The target is bacterial holo-[acyl-carrier-protein] synthase, the enzyme that attaches a phosphopantetheine arm to acyl carrier protein. The site is a mostly helical surface, bordered by a strand and a loop, where arginines, acidic residues and aromatic side chains lie close together.

Target sequence: MIVGTGIDIVETARIRQALERHGERFCRRVCSSGEISYCEKFKNKGERYAARFAAKEAAFKALGTGWREGVRWLDVEVIHQPSGKPELVLSGRAAEVARKLGVTRTAVSISHADHYVVAQVIFESDD

The binder is a 93-residue minibinder that meets the site mainly through its first helix, with further contacts from its second.

Starting sequence: SNKEKLLDAKGDLLMQHELYLLSVRDAVDYYGYPKKEDYEKDKKAAFKAFKKFQDEVIDKVENKENKKVLKELAKELLVEFLKKADEIYAESQ

The predicted pose of the binder on its target:
Amino acid sequence: MIVGTGIDIVETARIRQALERHGERFCRRVCSSGEISYCEKFKNKGERYAARFAAKEAAFKALGTGWREGVRWLDVEVIHQPSGKPELVLSGRAAEVARKLGVTRTAVSISHADHYVVAQVIFESDD
Amino acid sequence: SNKEKLLDAKGDLLMQHELYLLSVRDAVDYYGYPKKEDYEKDKKAAFKAFKKFQDEVIDKVENKENKKVLKELAKELLVEFLKKADEIYAESQ
Repeated sequence: MIVGTGIDIVETARIRQALERHGERFCRRVCSSGEISYCEKFKNKGERYAARFAAKEAAFKALGTGWREGVRWLDVEVIHQPSGKPELVLSGRAAEVARKLGVTRTAVSISHADHYVVAQVIFESDD
Repeated sequence: SNKEKLLDAKGDLLMQHELYLLSVRDAVDYYGYPKKEDYEKDKKAAFKAFKKFQDEVIDKVENKENKKVLKELAKELLVEFLKKADEIYAESQ
């Protein structure tokens, strides 16, 4: 049973601007060390950071938490399977909310364009 | 040093201000907030969360004069947050 969905679209220029203003401080606030290591492998790392931001915002929408709770981007981590398929790992408060909603499976999909990144998150429960 | 700790704390406050404004734009685009009271409720919660973050950053700073500088900056950033959030909301309506 689907218990939550979220979608987020991010204008990549806004994330690049945040990176220019705040540098590594922005990265560490939004992304885990593993996520930073992943993003830094790419020439277009700004799009990769935007993808993490979008995926985390989509996850918060699917949880129903959103911006009013102080936004805890580090509670949501995007990792990659050996195949390259993205996957979400929830921790902290995000994991607590997900557990109360009965979430047992998560899915994330990310699509890139020149100016935008779109992320979609689906949370499922067992029957 | 005290100077380095002050600059680090300022950086945290300014960075978090930027993150909140990105999140406001995101939320306004996603929820629409056709009822202004729903927007106002969420804005108030975000304001409280941002203030709590600022207090936590400032509490770690030991130098009293630096705390005073950071408290003044924090107050300015809260006022600016409310103003810019309202502008983002107004533009979306």

Every structure described here, and every gain, loss or neutral effect, is a computational estimate and not a measurement. Each design is compared with the reference, the best design so far, which at first is the starting sequence.

## Design 1: position 46

The predicted outcome of Ala46Glu for engagement of the target is essentially no change. Ala46, in the binder's second helix, rests against target Trp67, and glutamate keeps that contact, presumably through the nonpolar stem of its side chain. Elsewhere, binder Asp26 gains a salt bridge to target Lys61, while binder Ser23 and Tyr33 lose hydrogen bonds to the target. The reference stays as it is.

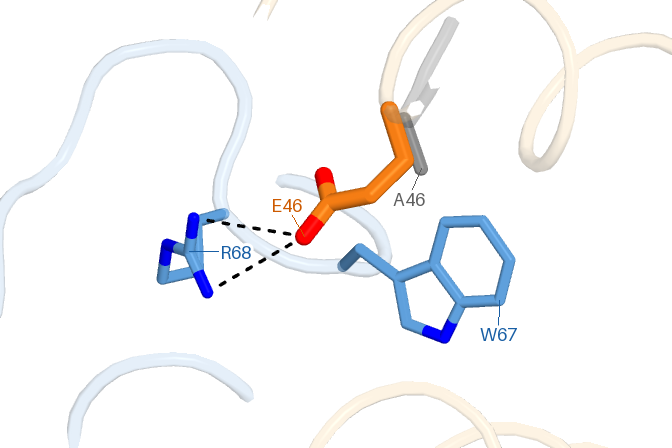
Ala46Glu beside target Trp67 and Arg68, with the old side chain in gray, the new one in orange and target residues in blue. Dashes in these pictures mark polar contacts in a single prediction; some don't hold up in repeat predictions, and the text doesn't count them.

## Design 2: positions 25 and 49

For Arg25Asp/Ala49Asn, the computed verdict is neutral. Binder Arg25, in the first helix, lies against target Arg14 despite their shared positive charge, and aspartate replaces this contact with a salt bridge. Position 49, in the second helix, only grazes the target before and after. The better charge pairing may be offset by lost packing, and neither substitution is kept.

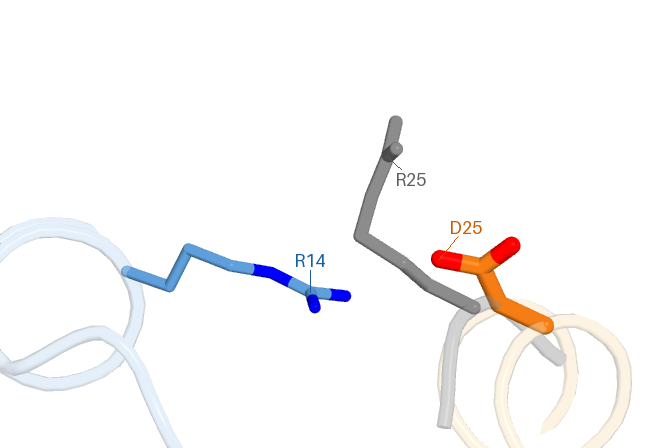
Arg25Asp beside target Arg14.

## Design 3: positions 23 and 25

The binder with Ser23Met/Arg25Asp is predicted to be far weaker than the reference. In the reference, Ser23 of the first helix forms a hydrogen bond to target Glu57. The new design cannot be placed reliably on the target, so its contacts are unknown. Since Arg25Asp is tolerated in design 2, suspicion falls on the methionine or on the combination.

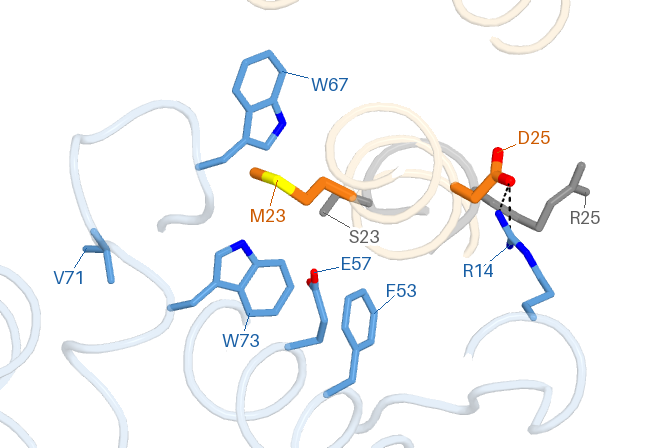
Ser23Met/Arg25Asp with target Arg14, Glu57, Trp67 and Trp73.

## Design 4: positions 15 and 42

The modelled interface of Met15Asp/Asp42Met is likely worse than that of the reference. Met15, in the first helix, nestles among target His22, Arg25, Phe26 and Arg29. Asp42, in the second, touches target Trp67 and forms a salt bridge with target Arg68. No dependable arrangement emerges for the variant, but both the loss of a long nonpolar side chain and the loss of a charge pair could contribute.

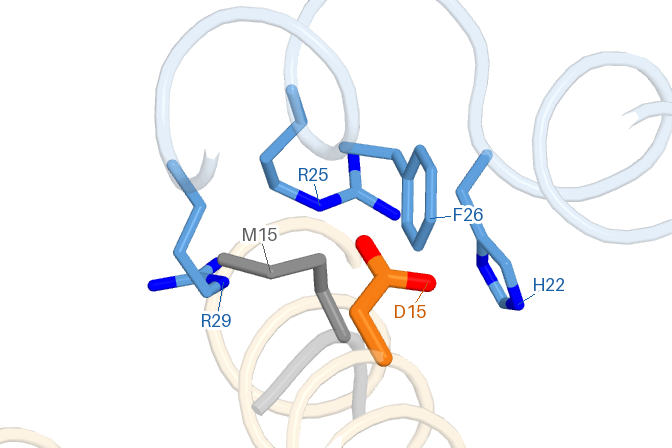
Met15Asp among target His22, Arg25, Phe26 and Arg29.

## Design 5: positions 14 and 26

With Leu14Pro/Asp26Leu, affinity for the target is expected to fall sharply. Both positions lie in the first helix, where Leu14 brushes target His22 and Asp26 sits near the like charges of target Asp8 and Glu57. The variant's placement is uncertain. Proline may disrupt the helix, and leucine may suit such polar surroundings poorly, but this design cannot separate the two effects.

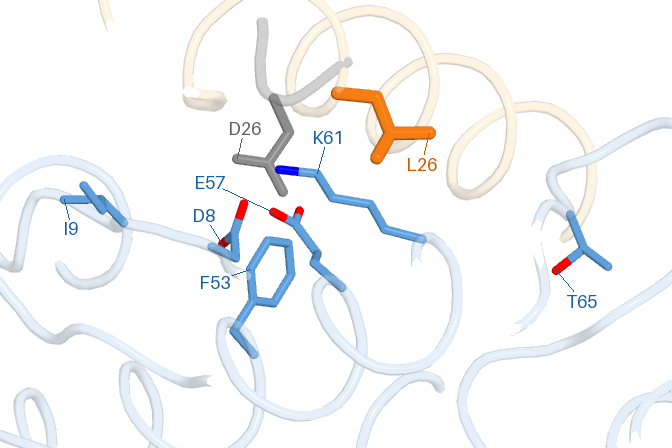
Asp26Leu with target Asp8, Glu57, Lys61 and their neighbours.

## Design 6: positions 15 and 45

The predicted result of Met15Tyr/Ala45Gln is a loss of engagement. A rigid aromatic ring replaces the flexible methionine that fits between target His22, Arg25, Phe26 and Arg29. In the second helix, a longer polar side chain replaces the alanine touching target Arg68. Either could fit badly, though without a trustworthy model of the complex the cause remains open.

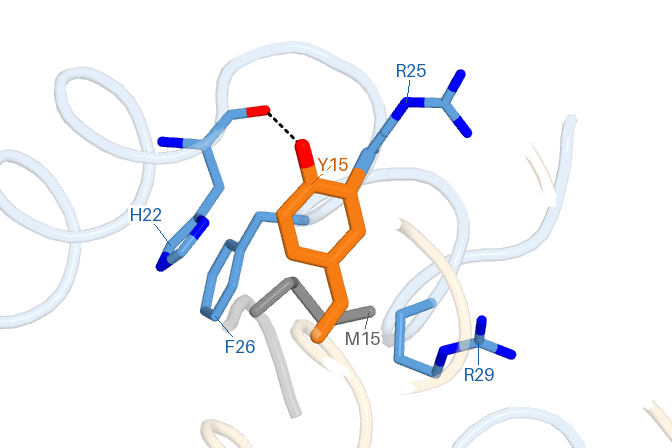
Met15Tyr among target His22, Arg25, Phe26 and Arg29.

## Design 7: positions 19 and 23

Leu19Ile/Ser23Phe receives a neutral verdict in the prediction. Leu19, in the first helix, contacts target Phe26, Arg29, Val30 and Trp73, whereas isoleucine reaches only Phe26 and Arg29. A turn further along, phenylalanine gives up the serine's hydrogen bond and lies against target Glu57, Phe60, Trp67 and Trp73. Binder Arg25 also loses its packing with target Arg14. The new aromatic contacts may balance these losses, and the starting sequence remains the reference.

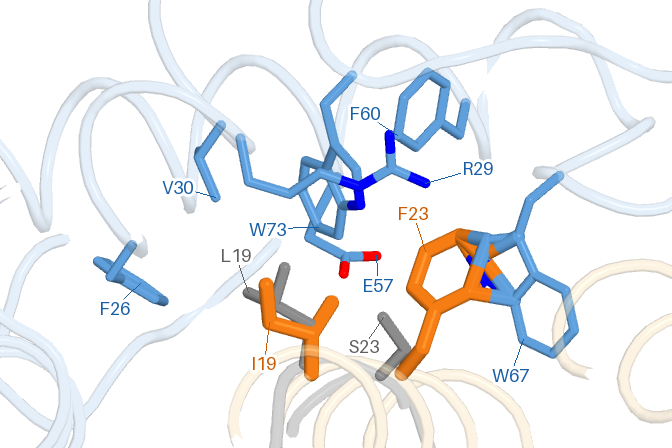
Leu19Ile/Ser23Phe with target Phe26, Arg29, Val30, Glu57, Phe60, Trp67 and Trp73.

## Design 8: positions 18 and 26

The binder with Glu18Asp/Asp26Ser is predicted to be far stronger than the reference. At position 18 in the first helix, the shorter acid keeps the salt bridge to target Arg21 and trades contact with target Ala18 for packing and a hydrogen bond with target His22. At position 26, serine removes a negative charge from beside target Asp8 and Glu57. It forms hydrogen bonds to target Asp8 and Lys61 and rests against Glu57.

Binder Leu19, Tyr20 and Leu22 also gain contacts with target aromatic rings, while binder Tyr33 loses its hydrogen bond to target Trp67 and Tyr39 its packing there. Relief of repulsion plausibly lets the helix settle better, although neither substitution can be credited alone. Both are carried forward in the new reference.

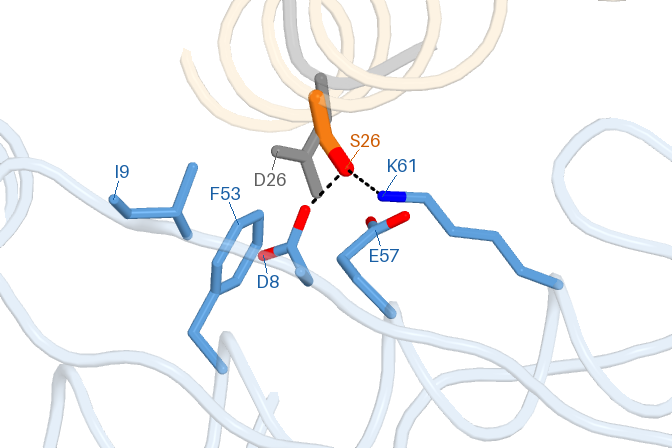
Asp26Ser with target Asp8, Ile9, Phe53, Glu57 and Lys61.

## Design 9: positions 8 and 24

The computed interface for Asp8Glu/Val24Ala is likely poorer than that of the reference. Both first-helix positions keep their partners: Glu8 retains the salt bridge and backbone hydrogen bond with target Arg25, and Ala24 still touches target Trp67. Around them the packing shifts. Binder Lys43 and Phe81 reach Trp67, but binder Leu19, Tyr20 and Ser23 lose packing against target Phe53, Trp73 and Trp67, respectively, which may account for the decline.

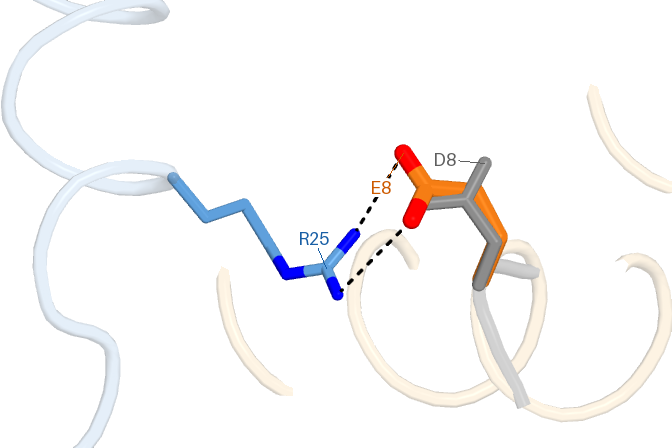
Asp8Glu beside target Arg25.

## Design 10: position 8

With Asp8Glu alone, predicted affinity will probably decrease. The salt bridge and backbone hydrogen bond to target Arg25 persist, so the contacts do not explain the result. The longer acid is nevertheless unfavourable by itself, which means the loss in design 9 need not come from Val24Ala. Aspartate stays.

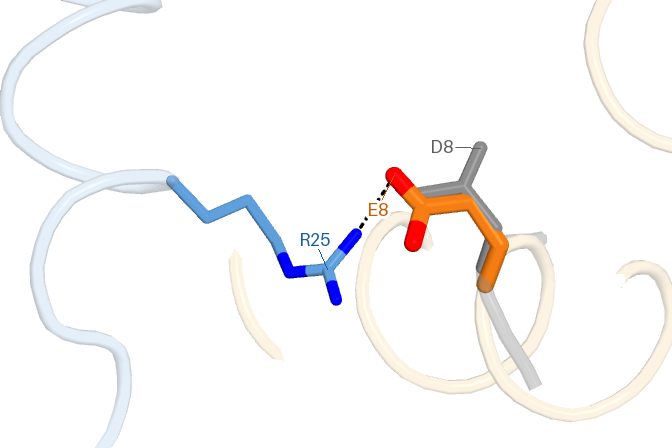
Asp8Glu with target Arg25.

## Design 11: position 45

The modelled outcome of Ala45Ile is weaker engagement of the target. In the current reference this second-helix alanine touches target Trp67, and isoleucine does the same, leaving no clear explanation in the contacts. One possibility is that a β-branched side chain suits the helix less well while finding no new partner.

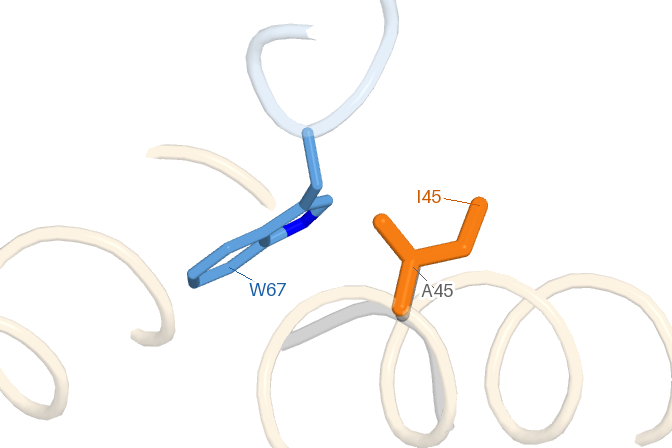
Ala45Ile beside target Trp67.

## Design 12: position 16

For Gln16Leu, the predicted verdict is a gain. Gln16, in the first helix, forms a hydrogen bond to target Arg29, and leucine packs against that residue instead. Arginine offers a hydrocarbon stem as well as a charged tip, and covering it may be worth more than a hydrogen bond that competes with water. Binder Leu22 also reaches target Ile15, and binder Ser23 gains a hydrogen bond to target Trp67, although binder Lys52 now approaches the like charge of target Arg72. This design becomes the reference.

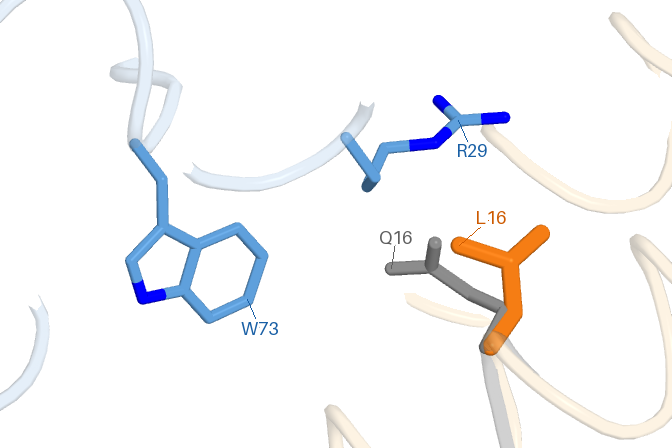
Gln16Leu with target Arg29 and Trp73.

## Design 13: positions 25 and 49

The binder carrying Arg25Trp/Ala49Gly is computed to be much weaker than the reference. Tryptophan still lies against target Arg14 and removes the charge conflict, while glycine loses the alanine's light touch on target Trp67. Binder Tyr20 no longer packs against Trp67, and binder Ser23 loses its hydrogen bond to it. Glycine may loosen the second helix, or the bulky ring may displace the first.

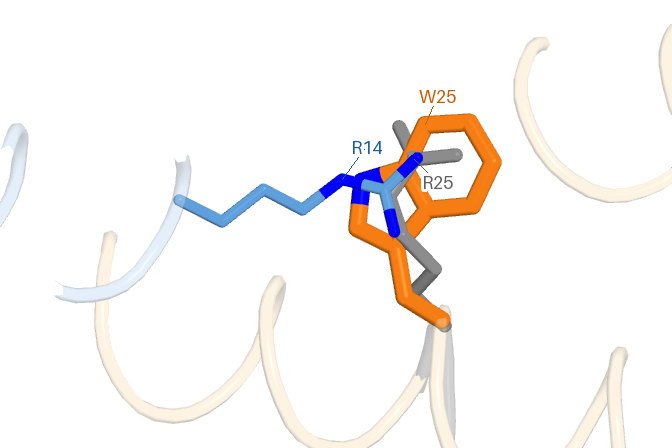
Arg25Trp beside target Arg14.

## Design 14: positions 16 and 42

The predicted interface of Leu16Val/Asp42Gly is likely worse than that of the reference. The shorter valine scarcely reaches target Arg29, and glycine gives up the salt bridge to target Arg68. Binder Leu19 and Ala45 pick up contacts, but binder Tyr20 and Ser23 lose interactions with target Trp67, as does binder Leu22 with target Ile15. Both new residues also favour helices less than those they replace, which may add to the cost.

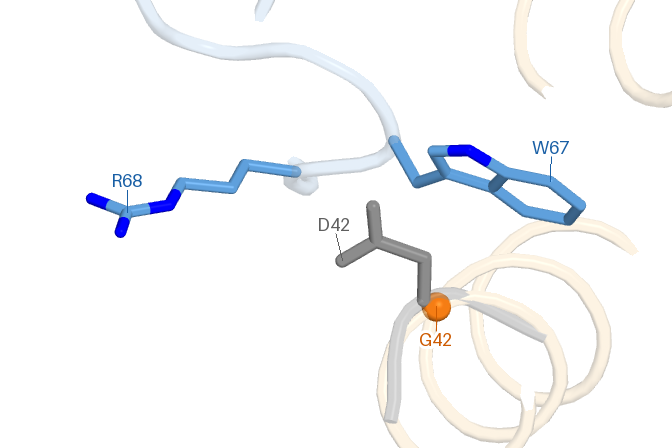
Asp42Gly with target Trp67 and Arg68.

## Design 15: positions 22 and 46

With Leu22Pro/Ala46Lys, affinity is expected to drop steeply. Leu22, in the first helix, sits among target Arg14, Ile15, Phe26 and Phe53, and proline keeps only Arg14. Binder Ser23 and Ser26 lose their hydrogen bonds to target Glu57, and binder Arg25 its packing with Arg14. Lys46 still touches target Trp67, as alanine does. Proline, which lacks the amide hydrogen that a helix needs, is the likelier cause, though it is not tested alone.

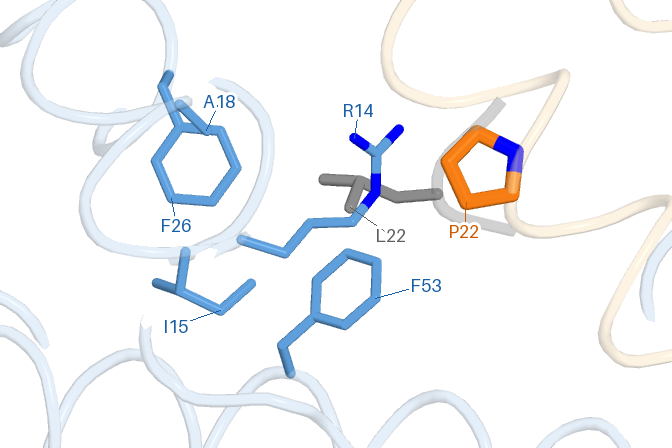
Leu22Pro among target Arg14, Ile15, Ala18, Phe26 and Phe53.

## Design 16: positions 29 and 53

The predicted outcome of Asp29Asn/Phe53Ala is improved engagement. Binder Asp29, late in the first helix, has no consistent target partner, and asparagine only grazes target Ile9. In the second helix, binder Phe53 lies against target Arg72, whereas alanine merely brushes target Arg29. Binder Lys52 is no longer close to the like charge of Arg72. Since direct contacts hardly grow, the benefit may be electrostatic, and it cannot be assigned to either substitution. Both enter the reference.

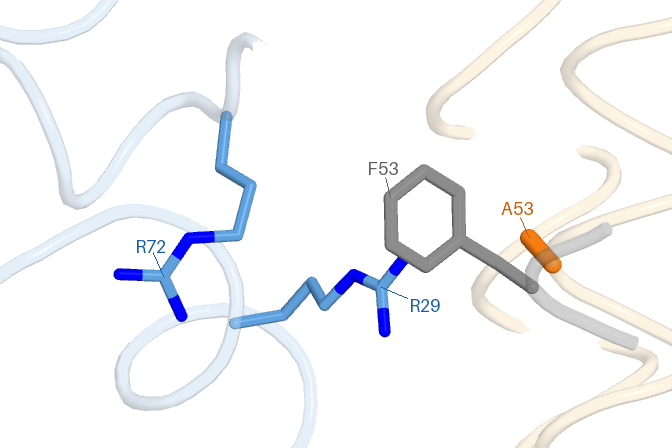
Phe53Ala with target Arg29 and Arg72.

## Design 17: positions 18 and 20

For Asp18Leu/Tyr20Arg, the computed verdict is a large loss. Leucine touches target Ala18 but cannot make the aspartate's salt bridge to target Arg21 or its hydrogen bond to target His22. Arginine at position 20 trades the tyrosine's packing against target Trp67 and Trp73 for a hydrogen bond to the Trp67 backbone. Binder Leu22 and Ser23 also lose contacts, and new ones from binder Tyr30 and Tyr33 apparently fail to compensate. Neither substitution is kept.

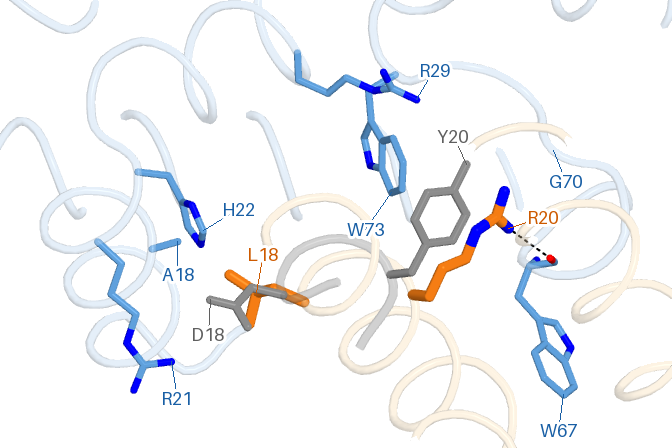
Asp18Leu/Tyr20Arg with target Ala18, Arg21, His22, Trp67 and Trp73.

## What the target wants from a binder

The best design overall is design 16, which carries Gln16Leu/Glu18Asp/Asp26Ser/Asp29Asn/Phe53Ala and is predicted to bind far better than the start.

Final sequence: SNKEKLLDAKGDLLMLHDLYLLSVRSAVNYYGYPKKEDYEKDKKAAFKAFKKAQDEVIDKVENKENKKVLKELAKELLVEFLKKADEIYAESQ

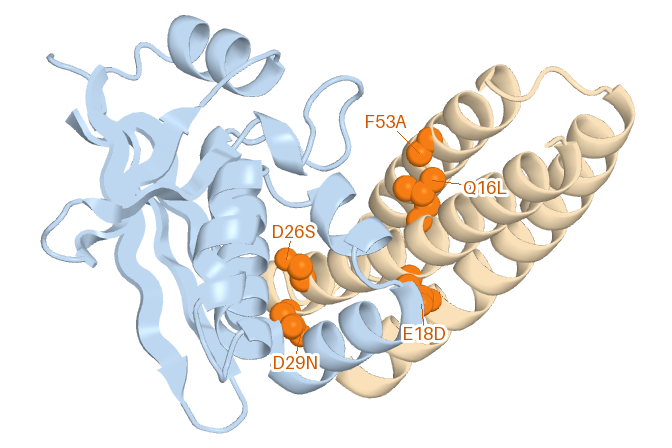
The final complex, with the target in pale blue, the binder in pale orange and the side chains that differ from the start as orange spheres.

The predictions favour an interface carried by the first helix, with a nonpolar centre. Binder Met15, Leu19 and Leu22 gather around target Phe26, Leu16 covers target Arg29, and Tyr20 spans target Trp67 and Trp73. Binder Val24, Ala27, Ala46 and Ala49 add further packing around Trp67.

Around this centre, the predictions favour short polar side chains matched to the local charge. Binder Asp8 and Asp12 pair with target Arg25, and binder Asp18 with target Arg21 and His22. Near target Asp8, Glu57 and Lys61, an uncharged serine at binder position 26 supplies hydrogen bonds without repulsion. Binder Ser23 also bonds to Glu57, although phenylalanine is tolerated there alongside Leu19Ile. At the margins, binder Asn29 and Ala53 are favoured as a pair.

The predictions disfavour glutamate at binder position 8 and isoleucine at 45, each tested alone. Paired substitutions argue, less directly, against proline or glycine in the helices, against replacing Met15, against methionine at 23 or tryptophan at 25, and against giving up the acid at 18 together with the aromatic ring at 20.